# Editing a nanobody against the arabinose operon regulatory protein

The target was the arabinose operon regulatory protein from Actinomycetes, or possibly one domain of it.

Target sequence: MTGLAARAAVSPATLHRRFRAQLGTTPLGWLTERRVTLARRLLERGEERLDVVARTSGLGTTANLRTHFRRSTGLTPGEYRRRFTPVP

Starting nanobody, numbered sequentially along its chain: DVQLVESGGGLVQPGGSLRLSCAASGFTFSIRILGWFRQAPGKEREFIGAIHRLFGSTYYAVSEKGRFTISRDNSKNTLYLQMNSLRPEDTAVYYCAAAPNIGPFVRGEPSIYWGQGTLVTVSS

The predicted pose of the binder on its target:
């Protein structure tokens, strides 16, 4: 059981519906977007190892990084690096 | 319907500053990116930068190099482009744009929503 739902005297499903109605995403979706934002910044700073990006951003595996990064941004990590990282 | 209306364009001297505004409305939650492009005469539209509507994180074109700043007001109704140290090469029509995420935006896909544009002229 989620402690948040118990304190607010609502079910987890009701809490997720209210979160979606107000913010346009779920609590997990919000957290995932924040993790993708950190991954973006690691790529912009020049981190080339995607396993490091995945772990440091909290996305875990490179597979999860690729999936969530593309879903959130519409770009692969490689595409993002090429377009947003300063290179000579 | 999505509506984007730019304002604040005009004539400015080299070295000057200008702030563009975009009044944006009619979005569903799926439209998460607002941003700025420009198009100089005879050239393709060029991505300047964008902001995420929910998280406020910004994206800037690498070539921009820090002269331009994107922000929004607290109500998230208005997008701004602050342009400093303007040069004649910055002369262009500036467009506000909206998209679901940054990928289509930076790839220039045709499904982006566009404003009408505002002309900025940088000349002595």
């Amino acid at each position: 059981m989620t402690g948040l739902a118990a304190r607010a005297a609502v079910s987890p499903a009701t809490l997720h519906r209210r979160f979606r109605a107000q913010l346009g995403t779920t609590p997990l979706g919000w957290l995932t977007e924040r993790r993708v934002t950190l991954a973006r910044r690691l790529l912009e700073r020049g981190e080339e190892r995607l396993d490091v990006v995945a772990r440091t951003s909290g996305l875990g595996t490179t597979a999860n990084l690729r999936t969530h990064f593309r879903r959130s941004t519409g770009l692969t990590p490689g595409e993002y690096r090429r377009r947003f990282t300063p290179v000579p | 319907d999505v509506q984007l209306v730019e304002s604040g364009g005009g004539l400015v001297q080299p070295g000057g500053s200008l702030r563009l505004s975009c009044a944006a409305s009619g979005f569903t939650f799926s439209i998460r990116i607002l941003g700025w492009f420009r198009q100089a005469p005879g050239k393709e539209r060029e991505f300047i930068g964008a902001i995420h509507r929910l998280f406020g994180s910004t994206y800037y074109a690498v070539s921009e190099k820090g002269r331009f700043t994107i922000s929004r007001d607290n109500s998230k109704n208005t997008l701004y482009l602050q342009m400093n140290s303007l040069r004649p090469e910055d002369t262009a029509v500036y467009y506000c744009a909206a998209a679901p995420n940054i990928g289509p935006f930076v790839r220039g896909e045709p499904s982006i929503y566009w404003g009408q544009g505002t002309l900025v002229t940088v000349s002595s």

Every structure and outcome here was predicted computationally, and none was tested by experiment.

## Trial 1: Position 102

The edit was I to W at position 102, in the binder's CDR3 loop. I102 had rested against target T73 and L75, with a backbone-to-backbone hydrogen bond to T73. As I read the prediction, this was a large loss for binding.

The variant could not be placed reliably on the target. Tryptophan was probably too bulky for a spot where the backbones ran so close. The starting design remained the running best.

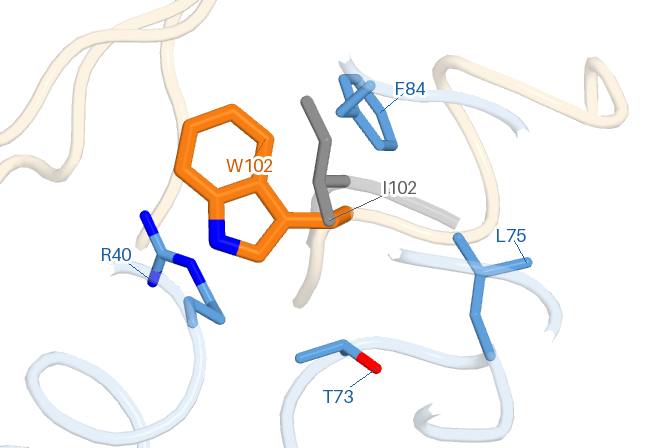
I to W at position 102, with the old side chain gray, the new one orange, and target R40, T73, L75 and F84 blue. These views use one predicted model apiece and draw its polar contacts as dashes; the text goes by what most predictions agree on, which may be fewer bonds.

## Trial 2: Position 106

V to D at position 106 replaced a CDR3 valine that had touched target L75, R83 and F84 and hydrogen-bonded to R83 through its backbone. The edit was predicted to be unfavorable for binding.

No dependable complex emerged, and the edit was dropped. Even with R83 nearby, burying a charge beside leucine and phenylalanine was probably costly.

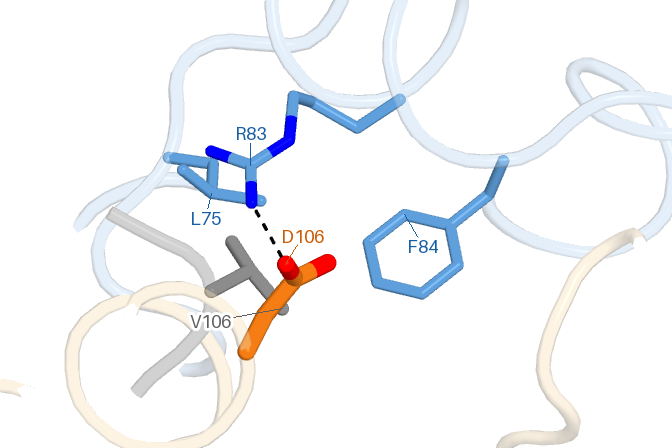
V to D at position 106, beside target L75, R83 and F84.

## Trial 3: Positions 55 and 101

This trial paired F to N at position 55 with N to S at position 101. F55, in CDR2, had lain against target W30 and E33, and N101, in CDR3, against T73. Adding both to the binder was expected to make binding much weaker.

The bound arrangement became uncertain, and neither edit was kept. Losing nonpolar contact with W30 was a plausible cause, though the edits' effects could not be separated.

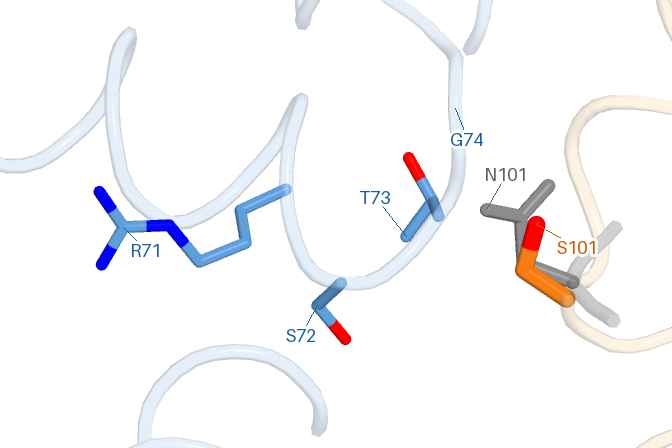
N to S at position 101, overlaid on the earlier design's pose, with target R71, S72, T73 and G74.

## Trial 4: Positions 58 and 59

The CDR2 edits were T to P at position 58 and Y to P at position 59. The T58 backbone had hydrogen-bonded to target R40, while Y59 had contacted R40, Y80 and F84. What the pair produced in the prediction was much weaker binding.

The variant had no trustworthy placement and was discarded. Proline restricts the backbone and lacks an amide hydrogen, so these edits may have distorted the strand as well as removing the tyrosine ring.

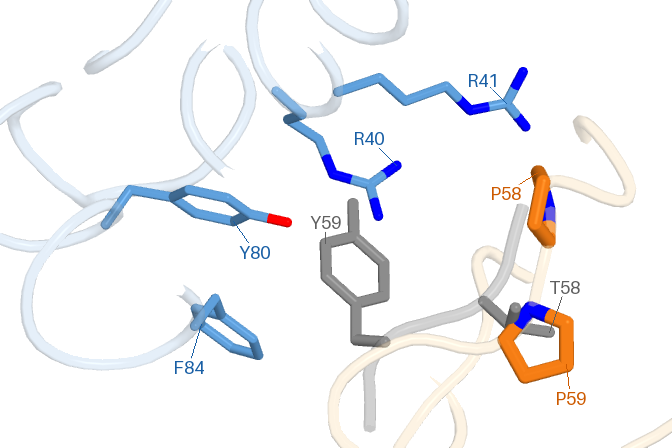
T to P at position 58 and Y to P at position 59, overlaid on the earlier design's pose, with target R40, R41, Y80 and F84.

## Trial 5: Position 102

I to F at position 102 again replaced the isoleucine that met target T73 and L75. When it was introduced into the running best, predicted binding declined sharply.

Its contacts could not be established, and I102 stayed. Together with the tryptophan result, this suggested that the site had little room for an aromatic ring.

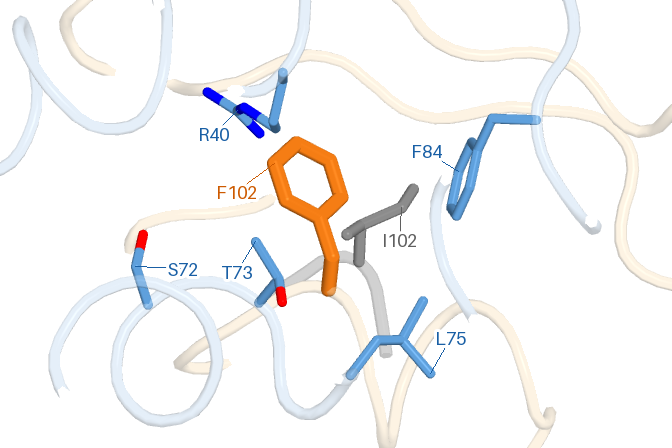
I to F at position 102, with target R40, S72, T73, L75 and F84.

## Trial 6: Position 106

V to M at position 106 lengthened the side chain facing target L75, R83 and F84. I read the computed result as a loss for binding.

No clear binding mode was found, so valine was retained. Since methionine is nonpolar, charge could not explain both losses here; valine's compact, branched shape may have mattered.

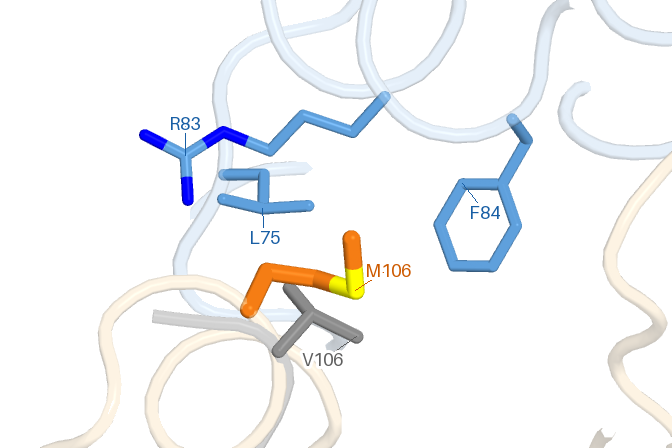
V to M at position 106, beside target L75, R83 and F84.

## Trial 7: Position 59

Y to R at position 59 removed the CDR2 ring that had sat against target R40, Y80 and F84. The edit was predicted to be strongly unfavorable for binding.

The complex was too uncertain to interpret, and Y59 stayed. Arginine probably sacrificed aromatic packing while bringing positive charge toward target R40.

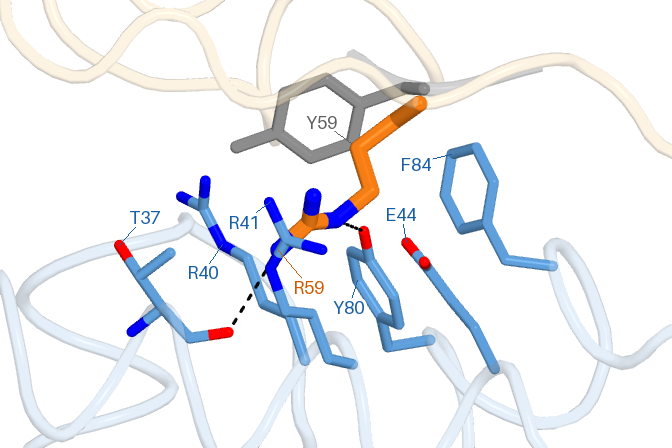
Y to R at position 59, with target T37, R40, R41, E44, Y80 and F84.

## Trial 8: Positions 57 and 102

S to P at position 57 came with I to L at position 102. S57, in CDR2, had hydrogen-bonded to target R40, and I102 had contacted T73 and L75. Adding these edits was expected to weaken binding.

The variant lacked a reliable pose and was set aside. Proline removed serine's hydroxyl and leucine shifted a side-chain branch; either might have been responsible.

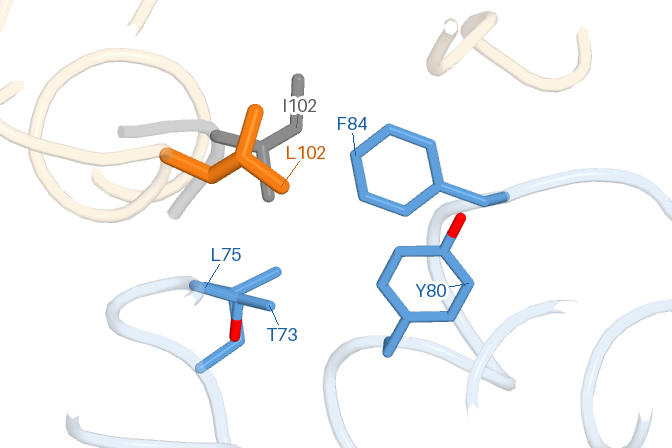
I to L at position 102, with target T73, L75, Y80 and F84.

## Trial 9: Position 55

F to I at position 55 replaced the CDR2 ring lying against target W30 and E33. What this produced was much tighter predicted binding.

I55 kept those contacts and also reached R34 on the same target helix. Elsewhere, binder H52 gained a hydrogen bond to target E33, and binder F29 gained contact with A21 and L23. The smaller, still nonpolar side chain may have let the loops settle closer. This variant became the running best.

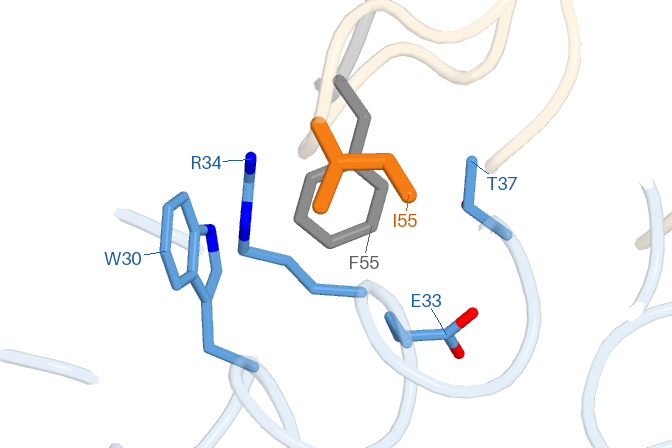
F to I at position 55, with target W30, E33, R34 and T37.

## Trial 10: Positions 29 and 102

The edits were F to L at position 29 and I to L at position 102. F29, in CDR1, had covered target A21 through G24, while I102 had engaged T73 and L75. With both introduced into the running best, modelled binding declined steeply.

L102 preserved isoleucine's contacts and binder N101 gained target G74, but L29 made no lasting contact. Binder R32 and H52 lost their hydrogen bonds to target G24 and E33, and binder L54 left T25. That side of the interface may have loosened, though neither edit could be singled out. Both were dropped.

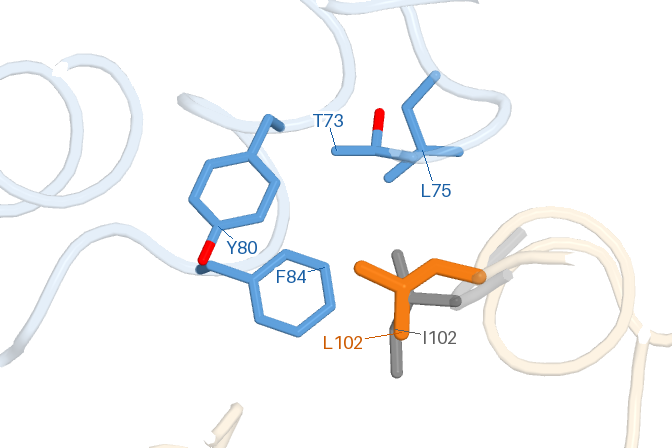
I to L at position 102, beside target T73, L75, Y80 and F84.

## Trial 11: Position 32

R to W at position 32 replaced a CDR1 arginine that had formed a salt bridge with target E33 and a hydrogen bond to the G24 backbone. To my eye, the prediction showed a large loss for binding.

No convincing pose remained, and R32 was kept. Tryptophan cannot supply the positive charge, and its bulk may also have interfered.

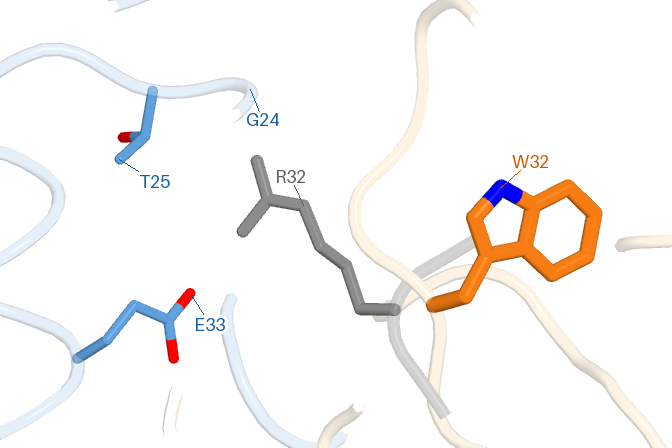
R to W at position 32, overlaid on the earlier design's pose, with target G24, T25 and E33.

## Trial 12: Positions 29 and 57

F to R at position 29 accompanied S to G at position 57. F29 had touched target A21 through G24; S57 had rested on T37 and hydrogen-bonded to T37 and R40. The combination was computed to be highly unfavorable for binding.

Neither new residue held a contact. Binder R32, L54 and T58 also lost their respective links to target G24, T25 and R41. Removing the serine hydroxyl might have loosened CDR2, but the arginine could have contributed too. Neither edit was retained.

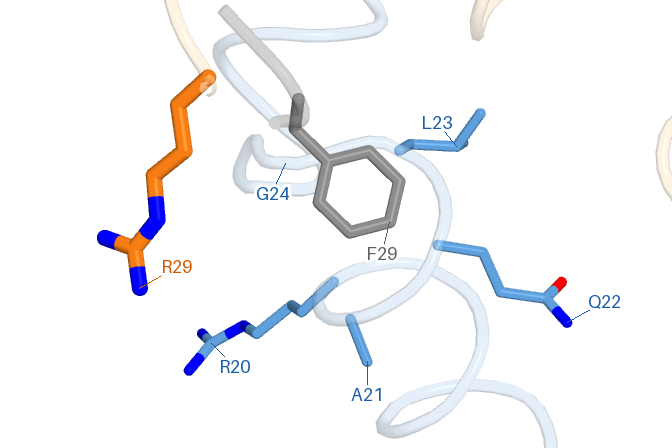
F to R at position 29, with target R20 through G24.

## Trial 13: Positions 29 and 33

The CDR1 edits were F to S at position 29 and I to L at position 33. F29 had lain along target A21 through G24, whereas I33 had made no consistent target contact. Adding the pair was expected to make binding tighter.

Neither S29 nor L33 steadily touched the target. Binder L54 traded target L23 for G24, and binder R32 lost its hydrogen bond to G24. These contacts did not explain the gain, but the F29 ring appeared dispensable in this combination. Both edits joined the running best.

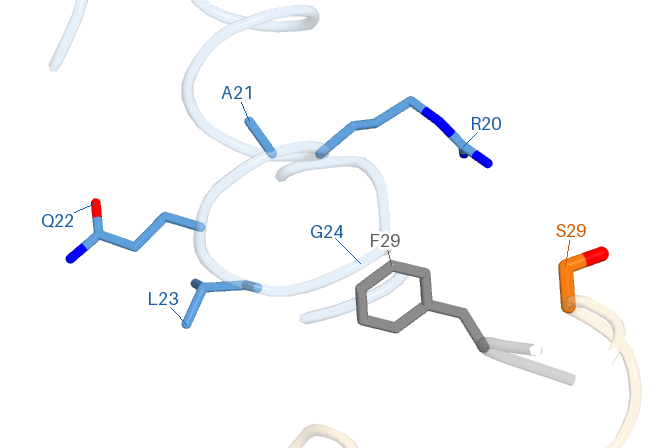
F to S at position 29, with target R20 through G24.

## Trial 14: Positions 59 and 107

Y to W at position 59 came with R to N at position 107. Y59 had contacted target R40, Y80 and F84. R107, in CDR3, had hydrogen-bonded to the target's G74 backbone and formed a salt bridge with E79, while lying near the like-charged R70. What these edits produced was far weaker modelled binding.

W59 kept tyrosine's contacts and added a hydrogen bond to Y80, while N107 exchanged arginine's interactions for a hydrogen bond to target R83. Binder S57 lost target T37, and the T58 backbone lost its bond to R41. The missing salt bridge or a displaced CDR2 may have outweighed the new bonds. The pair was discarded.

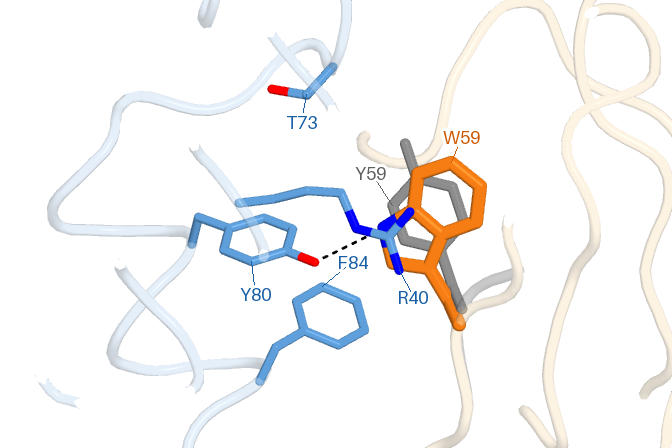
Y to W at position 59, with target R40, T73, Y80 and F84.

## Trial 15: Positions 101 and 107

The edits were N to W at position 101 and R to Q at position 107. N101 had touched target T73, and R107 had engaged G74 and E79. When they entered the running best, predicted binding fell sharply.

The binder's placement became unclear, and both edits were dropped. Losing the salt bridge was again a possible cause, as was crowding by tryptophan.

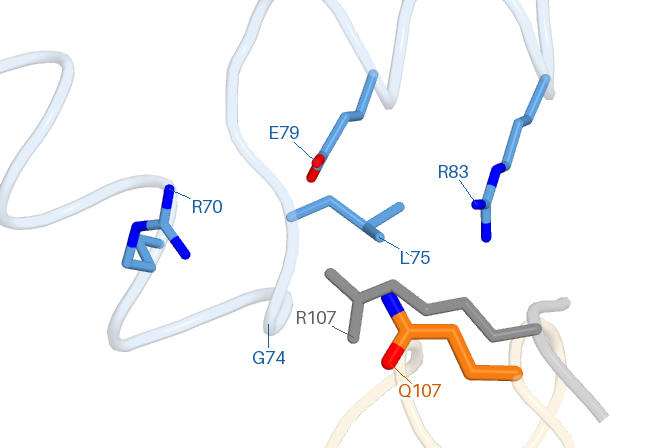
R to Q at position 107, with target R70, G74, L75, E79 and R83.

## Trial 16: Position 59

Y to S at position 59 shortened the side chain that had met target R40, Y80 and F84. As I saw it, this was a large predicted loss for binding.

No credible complex resulted, so Y59 remained. Serine offered a hydroxyl without a ring, which suggested, as arginine had, that the aromatic surface mattered.

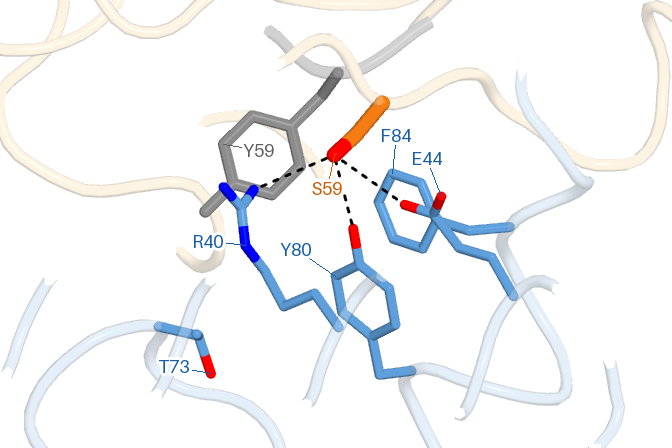
Y to S at position 59, with target R40, E44, T73, Y80 and F84.

## Trial 17: Positions 104 and 108

P to A at position 104 and G to L at position 108 changed CDR3 residues that had made no stable target contact. The pair was predicted to be favorable for binding.

The replacements made none either. Binder I102 and V106 lost contact with target L75, and V106 lost its backbone hydrogen bond to R83, so the contacts left the gain unexplained. Replacing proline and glycine may have altered the loop's preferred shape. Both edits were carried forward.

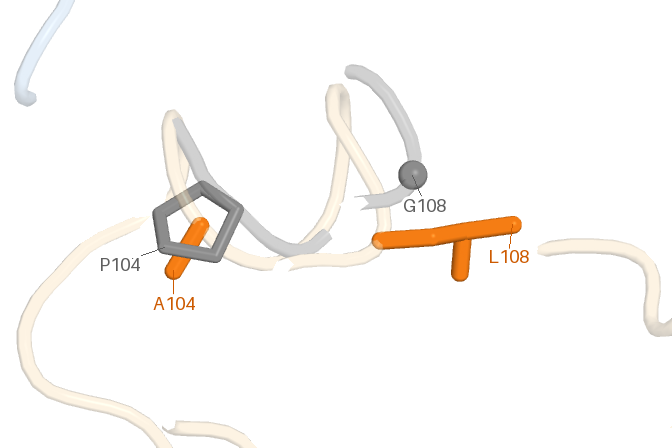
P to A at position 104 and G to L at position 108, with no target residue near enough to draw.

## What the predictions favored

The overall best design carried F to S at position 29, I to L at position 33, F to I at position 55, P to A at position 104 and G to L at position 108. Its interface was confidently modelled, and it was predicted to bind far better than the starting design.

Final sequence: DVQLVESGGGLVQPGGSLRLSCAASGFTSSIRLLGWFRQAPGKEREFIGAIHRLIGSTYYAVSEKGRFTISRDNSKNTLYLQMNSLRPEDTAVYYCAAAPNIGAFVRLEPSIYWGQGTLVTVSS

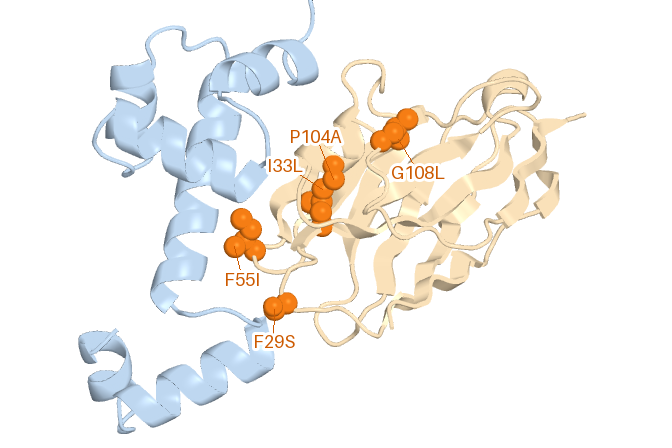
The final complex, with the target pale blue, the binder pale orange and the side chains changed from the start as orange spheres.

In the binder's CDR2, the predictions favored a branched nonpolar I55 against target W30, E33 and R34, the only gain traced to a single edit. They also favored an aromatic Y59 against R40, Y80 and F84. Hydrogen bonds ran from binder H52 to target E33, from the small, polar S57 to T37 and R40, and from the T58 backbone to R40 and R41.

In CDR3, the backbones of I102 and G103 paired with target T73, and compact, branched side chains were preferred at 102 and 106. Those two joined framework F47 and V62 around target F84. Arginines at binder positions 32 and 107 appeared worth keeping for target E33 and E79, although 107 was only changed alongside other edits.

The predictions argued against aromatic bulk at 102, aspartate or methionine at 106, tryptophan at 32 and removal of the ring at 59. Prolines at 57 to 59 also looked best avoided, though that evidence came only from paired edits.